SoxS, a regulatory protein from Rhodobacterales, poses a problem of mixed chemistry. The site offers methionines, aromatic rings and exposed backbone, bordered by charges of both signs, so a binder has to cover a greasy surface while accommodating its polar rim.

Target sequence: MIRKISALLFLWVASATFSTAGTELVMVEEPGCVYCMRWNTEVGPIYPKTPEGQAAPLRRIDLTESLPADLSFRSRPVFTPTFVLMRDGQEVSRIEGYMGDNLFWGMLGMMFEQNSVHRSGG

Starting minibinder, 75 residues: DLRFKTEEQYKEFFKRFVKTERDYEWALEYLEDKLKKLERKLDDDPDDEELRDRLEYTREFYEYVLEEYEEYKRQ

Here is the predicted structure of the unmutated complex.
């Protein structure tokens, strides 16, 4: 007697294999960049401790190297530093340059608001 | 790029977050270097309309920041 074939397991839960690359802030830098060094001194040590840094963890890339294959930029960055908001590896928005911490935090806040990046009280 | 709907919106944003003499000085320093880089790139490719538009926009913003800094110093 032929028995019923076991039901094929439909792994709709397998869609959980998508990993949200999540939201990250990509800092495009290069050797000798004075404005990158100013950001690194003033903001770098603080950034991971802020709600912004927790919502969009920093990822550094060197403009003098090939751009990472997992990141899709709208255009190759020309100026350093350039901060690129990535959602699942796709560029959503960018900030070119560093003109001091006050303007950086203001611009970052506006960028997050425009792109629905949630910042809890940390 | 950050989405400012108008150049005027960006200028208002700048005034809100630029508070100190150092803020003005660092903004001007950055913009001066950016202008020099854009000018050199345009010299190498004079027919690049995008570079020309970026240079003109950046020059106008630099002049705005310079005017705001002069006003700041008078206070």
């Amino acid at each position: 007697m032929i028995r019923k074939i076991s039901a094929l397991l439909f792994l709709w839960v397998a869609s959980a294999t998508f990993s949200t690359a999540g939201t990250e802030l990509v800092m495009v830098e290069e050797p000798g960049c004075v404005y990158c060094m100013r950001w690194n001194t003033e903001v770098g040590p603080i950034y991971p401790k802020t709600p912004e840094g927790q919502a969009a963890p920093l990822r550094r890339i060197d403009l003098t190297e090939s751009l990472p294959a997992d990141l899709s930029f709208r255009s190759r960055p020309v100026f350093t530093p350039t901060f690129v908001l990535m959602r699942d590896g796709q560029e959503v928005s960018r900030i070119e340059g560093y003109m001091g911490d006050n303007l950086f935090w203001g611009m970052l806040g506006m960028m997050f608001e425009q792109n629905s990046v949630h910042r809890s009280g940390g | 790029d950050l989405r400012f709907k108008t150049e005027e919106q960006y200028k208002e944003f700048f005034k809100r977050f630029v508070k100190t003499e150092r803020d003005y000085e660092w903004a001007l320093e950055y913009l001066e270097d950016k202008l020099k880089k854009l000018e050199r790139k345009l010299d190498d490719d004079p027919d690049d309309e995008e570079l020309r538009d970026r240079l003109e926009y950046t020059r106008e913003f630099y002049e705005y920041v310079l005017e705001e800094y002069e006003e700041y110093k008078r206070q």

All structures and changes in binding here are computed, not measured. The binder's N-terminal loop runs along the target strand containing R94, its first helix covers target L103, M107 and M110, and its second stretches from target N102 past Y35 to F79. Each variant is compared with the baseline, the best design so far, and is carried forward only if it improves on it.

## Positions 17 and 22

F to L at position 17, with R to F at position 22: probably a far worse binder. L17 still touches target L103 but no longer G106. F22 gives up the salt bridges to target E42 and D101, and binder D23 loses hold of target N102. Removing a cation from this acidic patch is a plausible cause.

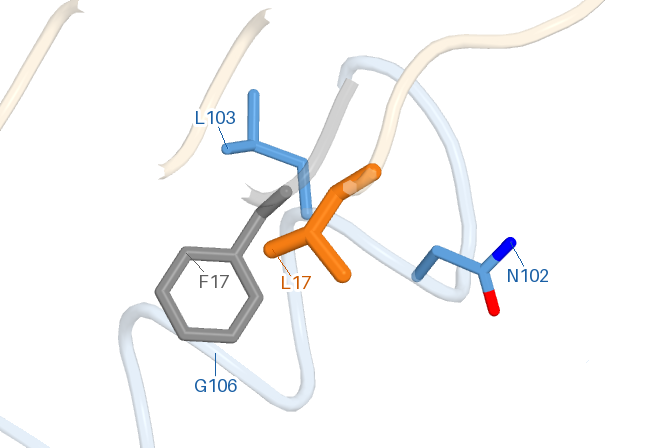
F to L at position 17 near target N102, L103 and G106, with the old side chain gray, the new one orange and target residues blue. Each close-up shows one of several predicted models, with close polar atoms joined by dashes; the text follows the consensus of the predictions, so the two can differ.

## Positions 19 and 23

Set against the baseline, K to L at position 19 with D to N at position 23 is predicted to bind far more weakly. K19 only grazes target N102, whereas D23 hydrogen-bonds to it. The variant cannot be placed reliably on the target, so there are no new contacts to interpret.

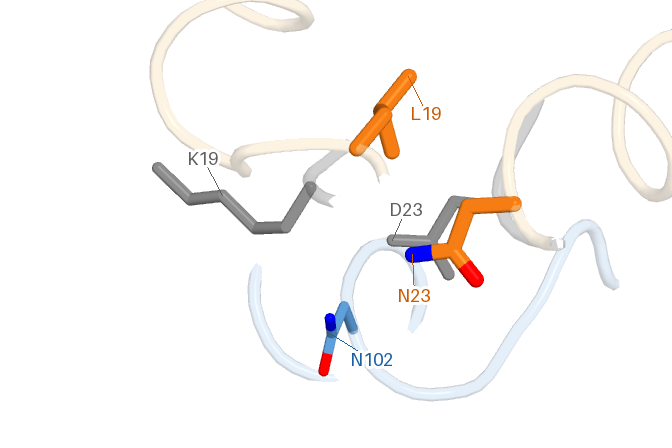
D to N at position 23 and K to L at position 19, beside target N102.

## Positions 17 and 33

For F to L at position 17 with D to K at position 33, predicted binding gets much worse. L17 trades target G106 for N102, and K33 rests on target Y35 without the aspartate's hydrogen bond. Binder R22 also loses its salt bridges, so the disturbance extends beyond the substituted residues.

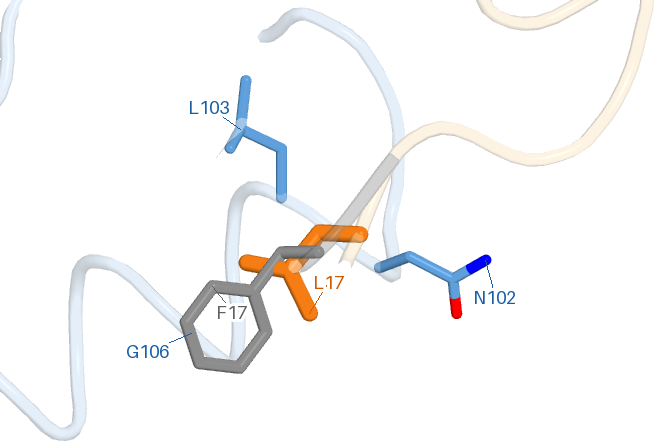
F to L at position 17, with target N102, L103 and G106.

## Positions 13 and 29

With F to L at position 13 and E to K at position 29, the modelled binder holds less tightly. L13 no longer reaches target G106, K29 forfeits the salt bridge to target R38, and the pose shifts. A lysine is presumably a poor neighbour for that arginine.

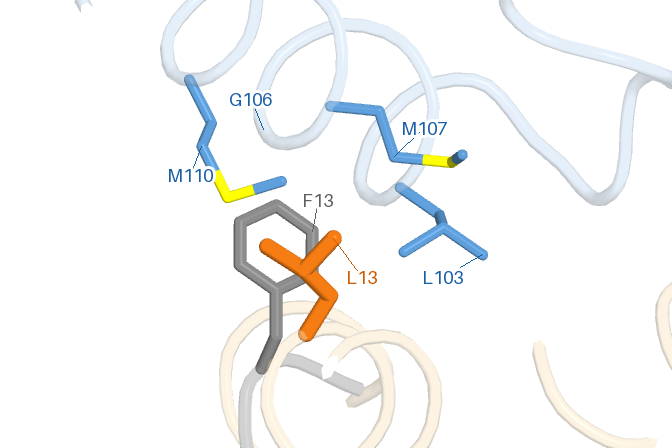
F to L at position 13, with target L103, G106, M107 and M110.

## Positions 1 and 23

The substitutions D to L at position 1 and D to M at position 23 greatly loosen the predicted grip. The backbone hydrogen bond from position 1 to target S93 disappears. M23 lies against target N102 but cannot reproduce the aspartate's hydrogen bond. Either loss could matter.

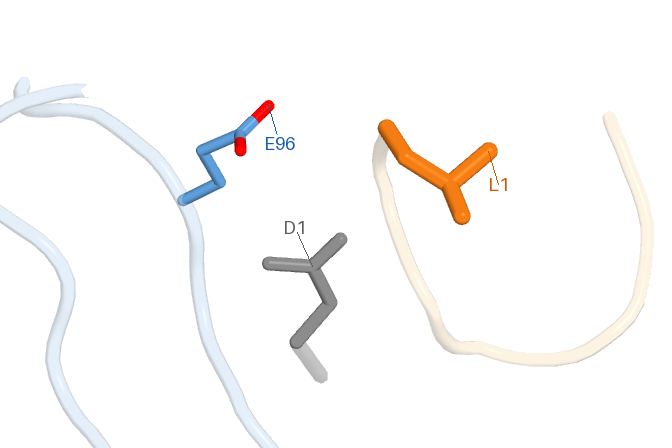
D to L at position 1 near target E96, with the old binder laid onto the new pose.

## Positions 33 and 54

D to I at position 33, with R to L at position 54: probably a much poorer binder. I33 keeps only nonpolar contact with target Y35, and binder E29 loses its backbone hydrogen bond there. R54 lies on target F79 and pairs with E96, while leucine scarcely reaches either. The separate costs cannot be resolved.

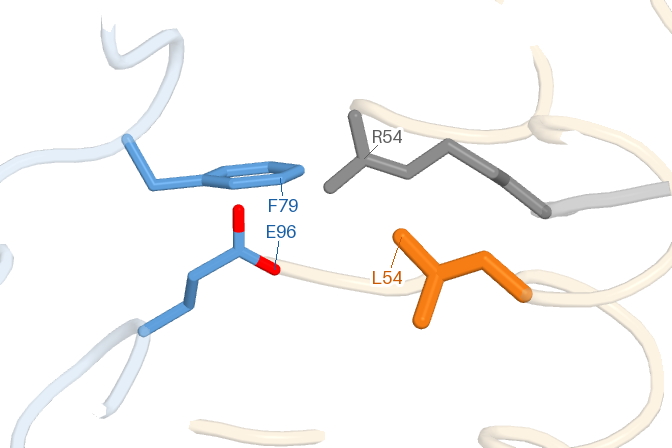
R to L at position 54, with target F79 and E96.

## Positions 1 and 27

Relative to the baseline, D to Q at position 1 with A to L at position 27 is predicted to bind more weakly. Q1 preserves the backbone bond to target S93, and L27 adds target L103 to its contact with M99. However, binder L2 and F4 lose target M111 and M110, respectively. The bulkier leucine may disturb the seating.

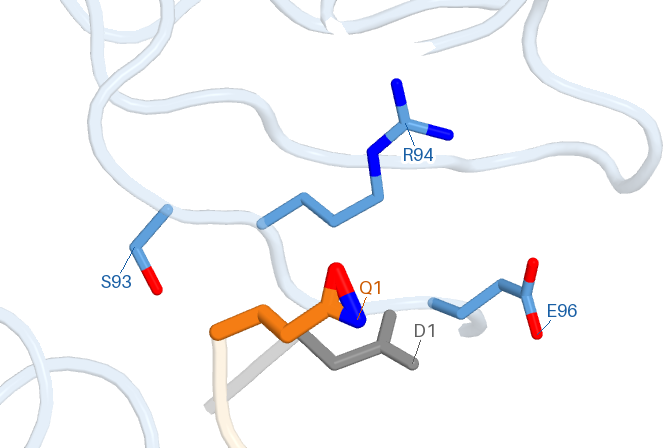
D to Q at position 1, with target S93, R94 and E96.

## Positions 10 and 29

In the case of Y to V at position 10 with E to K at position 29, computed binding worsens. Y10 only brushes target M99 and M107, and valine makes no lasting contact. K29 again sacrifices the salt bridge to target R38, which strengthens the suspicion that charge matters here.

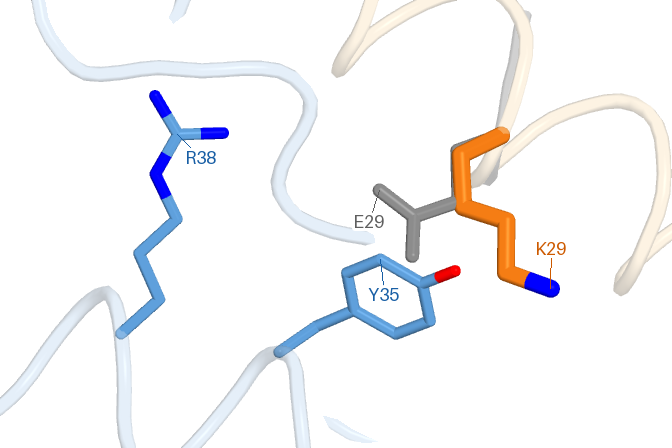
E to K at position 29, with target Y35 and R38.

## Positions 13 and 33

With F to M at position 13 and D to L at position 33, predicted binding is far less tight. L33 cannot hydrogen-bond to target Y35. M13, like leucine earlier, misses target G106, and binder L2 and F4 come off the target methionines. Glycine leaves a flat spot on a helix, which a ring at 13 may cover best.

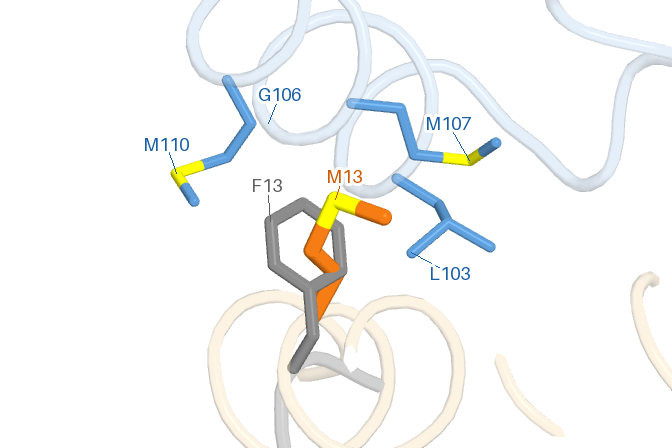
F to M at position 13, with target L103, G106, M107 and M110.

## Positions 17 and 33 revisited

Substituting F to N at position 17 and D to M at position 33 leaves the predicted grip about as it was. N17 only skims target N102, L103 and G106, and M33 hardly meets target Y35. So neither the ring at 17 nor the hydrogen bond from 33 seems essential. The contacts do not explain why earlier variants at these positions fare so much worse.

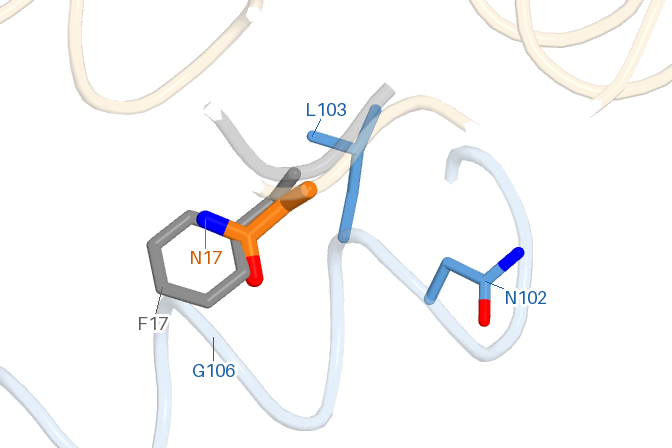
F to N at position 17, with target N102, L103 and G106.

## Positions 4 and 23

F to V at position 4, with D to V at position 23: probably a far weaker binder. V4 loses target M110, V23 makes only glancing contact with target N102, and the pose moves. Every replacement of D23 accompanies a large loss, suggesting that its hydrogen bond outweighs any repulsion from target D101, though none is tested alone.

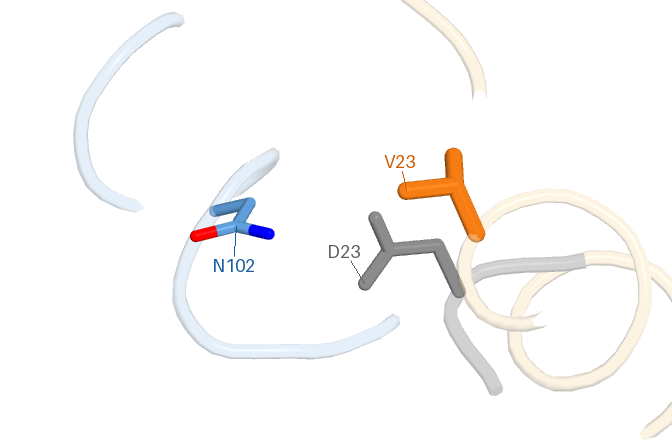
D to V at position 23, beside target N102.

## Positions 26 and 54

Compared with the baseline, W to F at position 26 with R to W at position 54 is expected to bind more weakly. F26 keeps target R38 and G100 and gains Y35, Y98 and M99, but leaves E42. Target E96 loses its salt bridges to binder positions 54 and 34. The added packing apparently does not offset the other changes.

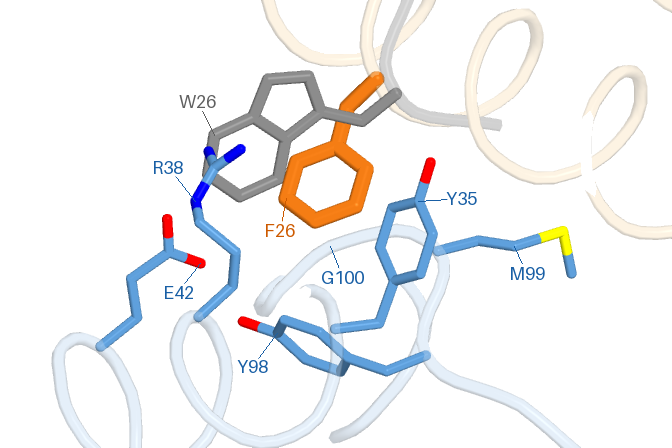
W to F at position 26, with target Y35, R38, E42, Y98, M99 and G100.

## Positions 3 and 26

As for R to L at position 3 with W to Y at position 26, predicted binding improves, and this variant becomes the baseline. Where R3 bonds to target Q114, L3 takes over the role of binder L2, pairing with the backbone of target R94 and nestling against I95, M107 and M111. L2 moves onto target R94 and E96, and binder D1 adds a backbone bond to R94.

Y26 lies against target R38, M99 and G100 and hydrogen-bonds to E42, which phenylalanine cannot do. Both substitutions make chemical sense, and the credit cannot be divided.

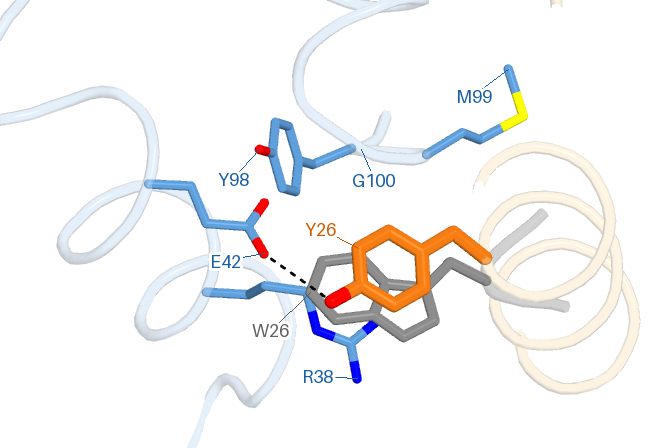
W to Y at position 26, with target R38, E42, Y98, M99 and G100.

## Positions 30 and 38

With Y to R at position 30 and L to V at position 38, the modelled binder holds far less tightly. V38 still touches target F79. R30 retains target Y35 and M99 but loses G97, and the first two binder residues lose their contacts with target R94. A charge probably suits this largely nonpolar patch less well than a ring.

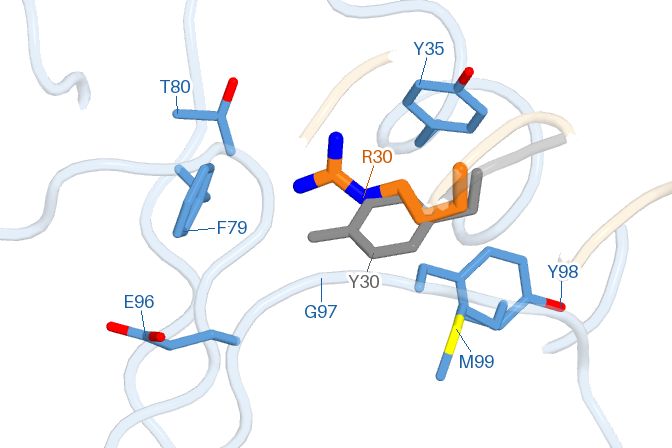
Y to R at position 30, with target Y35, F79, E96, G97 and M99.

## Positions 29 and 33

Introducing E to R at position 29 and D to S at position 33 loosens the predicted grip. S33 touches target Y35 without hydrogen-bonding to it. R29 keeps its backbone bond to Y35 but puts a positive charge beside target R38 in place of a salt bridge. That likely repulsion agrees with the lysine variants.

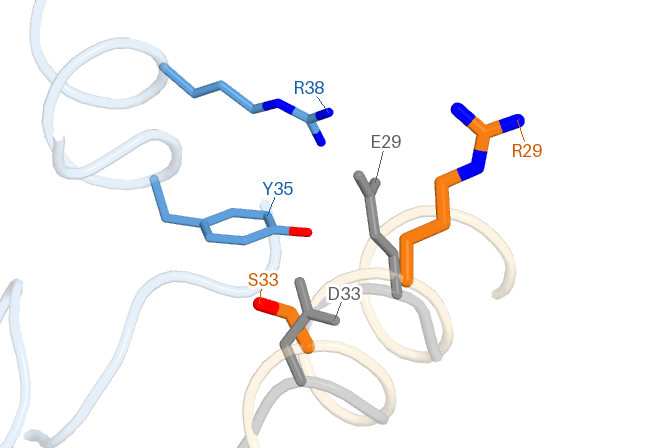
E to R at position 29 and D to S at position 33, with target Y35 and R38.

## Positions 30 and 41

Y to W at position 30, with K to M at position 41: probably a better binder, and the new baseline. The indole keeps the tyrosine's contacts with target Y35, G97 and M99 and extends to F79 and E96, although binder L31 leaves M99. M41 rests on target V78 as lysine did, but without a charge. The broader ring is an attractive explanation, though methionine may contribute.

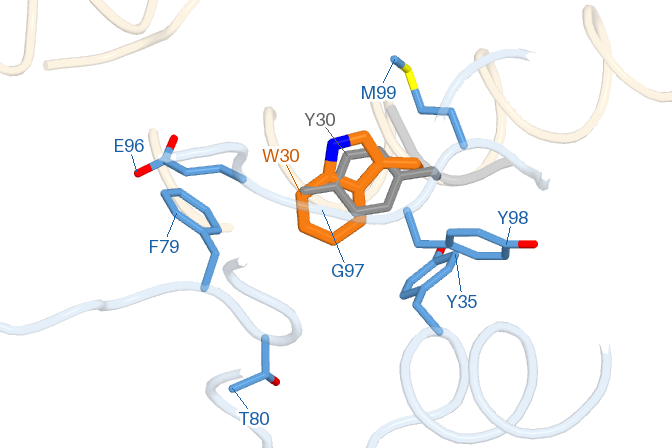
Y to W at position 30, with target Y35, F79, E96, G97 and M99.

## Positions 1 and 37

Beside this baseline, D to E at position 1 with K to A at position 37 is predicted to bind about equally well. E1 loses the salt bridge to target R74, keeps the backbone bonds to S93 and R94, and adds one to E91. A37 still touches target F79 but drops the hydrogen bond to the V78 backbone, which therefore seems expendable.

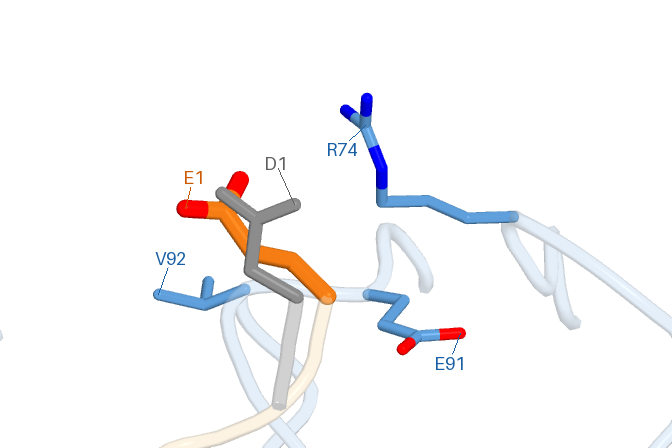
D to E at position 1, with target R74, E91 and V92.

## Positions 17 and 29

When it comes to F to N at position 17 with E to D at position 29, computed binding stays about where it was. N17 gives up the ring's packing on target G106 and M110, and asparagine is again tolerated. D29 preserves the salt bridge to target R38, suggesting that charge matters more than length.

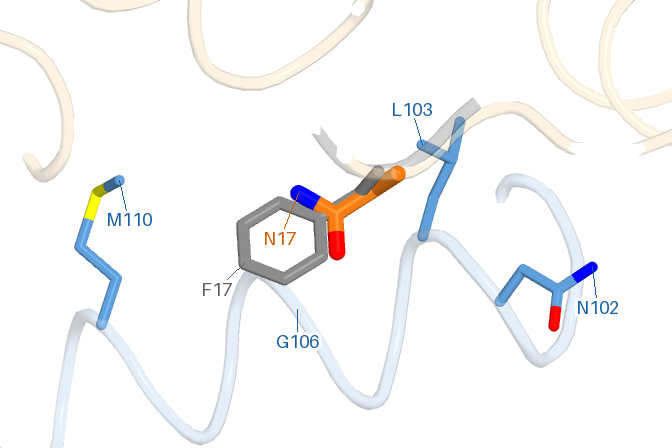
F to N at position 17, with target N102, L103, G106 and M110.

## Positions 14 and 54

With F to V at position 14 and R to G at position 54, the modelled binder holds about as tightly. V14 leaves target L103, but binder V18 picks up that contact. G54 drops the salt bridge to target E96, while binder W30 gains a hydrogen bond to its backbone. R54 seems dispensable on this baseline, so its loss alone may not explain the earlier setbacks.

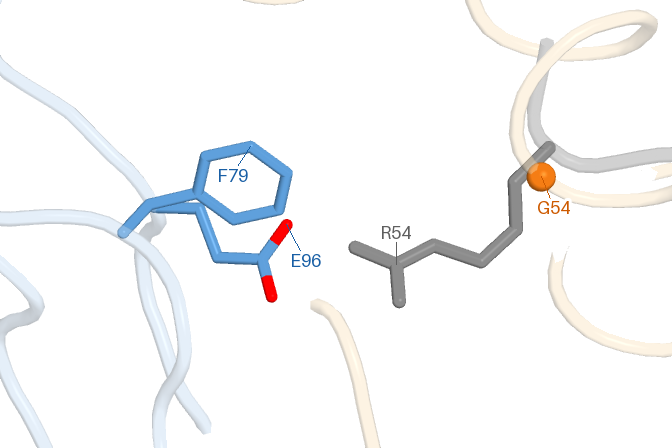
R to G at position 54, with target F79 and E96.

## The resulting design

The best design carries R to L at position 3, W to Y at position 26, Y to W at position 30 and K to M at position 41. It is predicted to bind better than the starting design, with a confidently modelled interface.

Final sequence: DLLFKTEEQYKEFFKRFVKTERDYEYALEWLEDKLKKLERMLDDDPDDEELRDRLEYTREFYEYVLEEYEEYKRQ

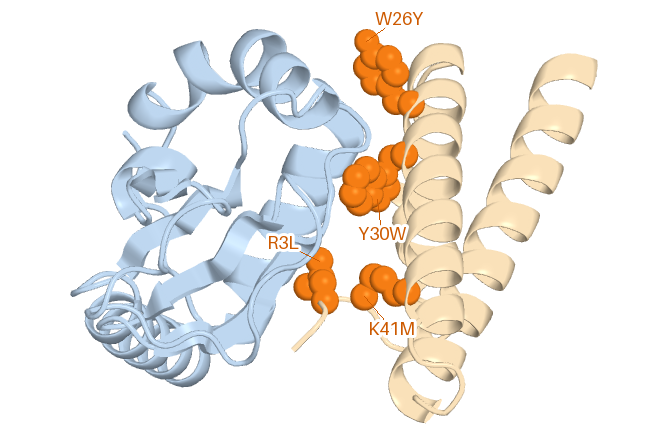
The final complex, with the target pale blue, the binder pale orange and side chains that differ from the start as orange spheres.

## What this target wants

Since substitutions come in pairs, individual preferences remain inferences. The predictions favor an N-terminal segment paired with the backbone of target R94, with binder L3, F4 and F13 covering the target's methionine-rich helix. On the binder's second helix, they favor tyrosine at 26 to reach target E42, tryptophan at 30 to span target Y35, F79 and M99, and possibly methionine at 41 against target V78.

At the polar rim, they favor binder R22 facing target E42, binder D23 bonded to target N102, and an acid at 29 opposite target R38. Binder positions 14, 17, 33, 37 and 54 tolerate particular replacements, though leucine at 17, 33 or 54 appears only in much poorer variants. The predictions argue against positive charge at 29 or 30, losing the ring at 13, and making 22 or 23 hydrophobic.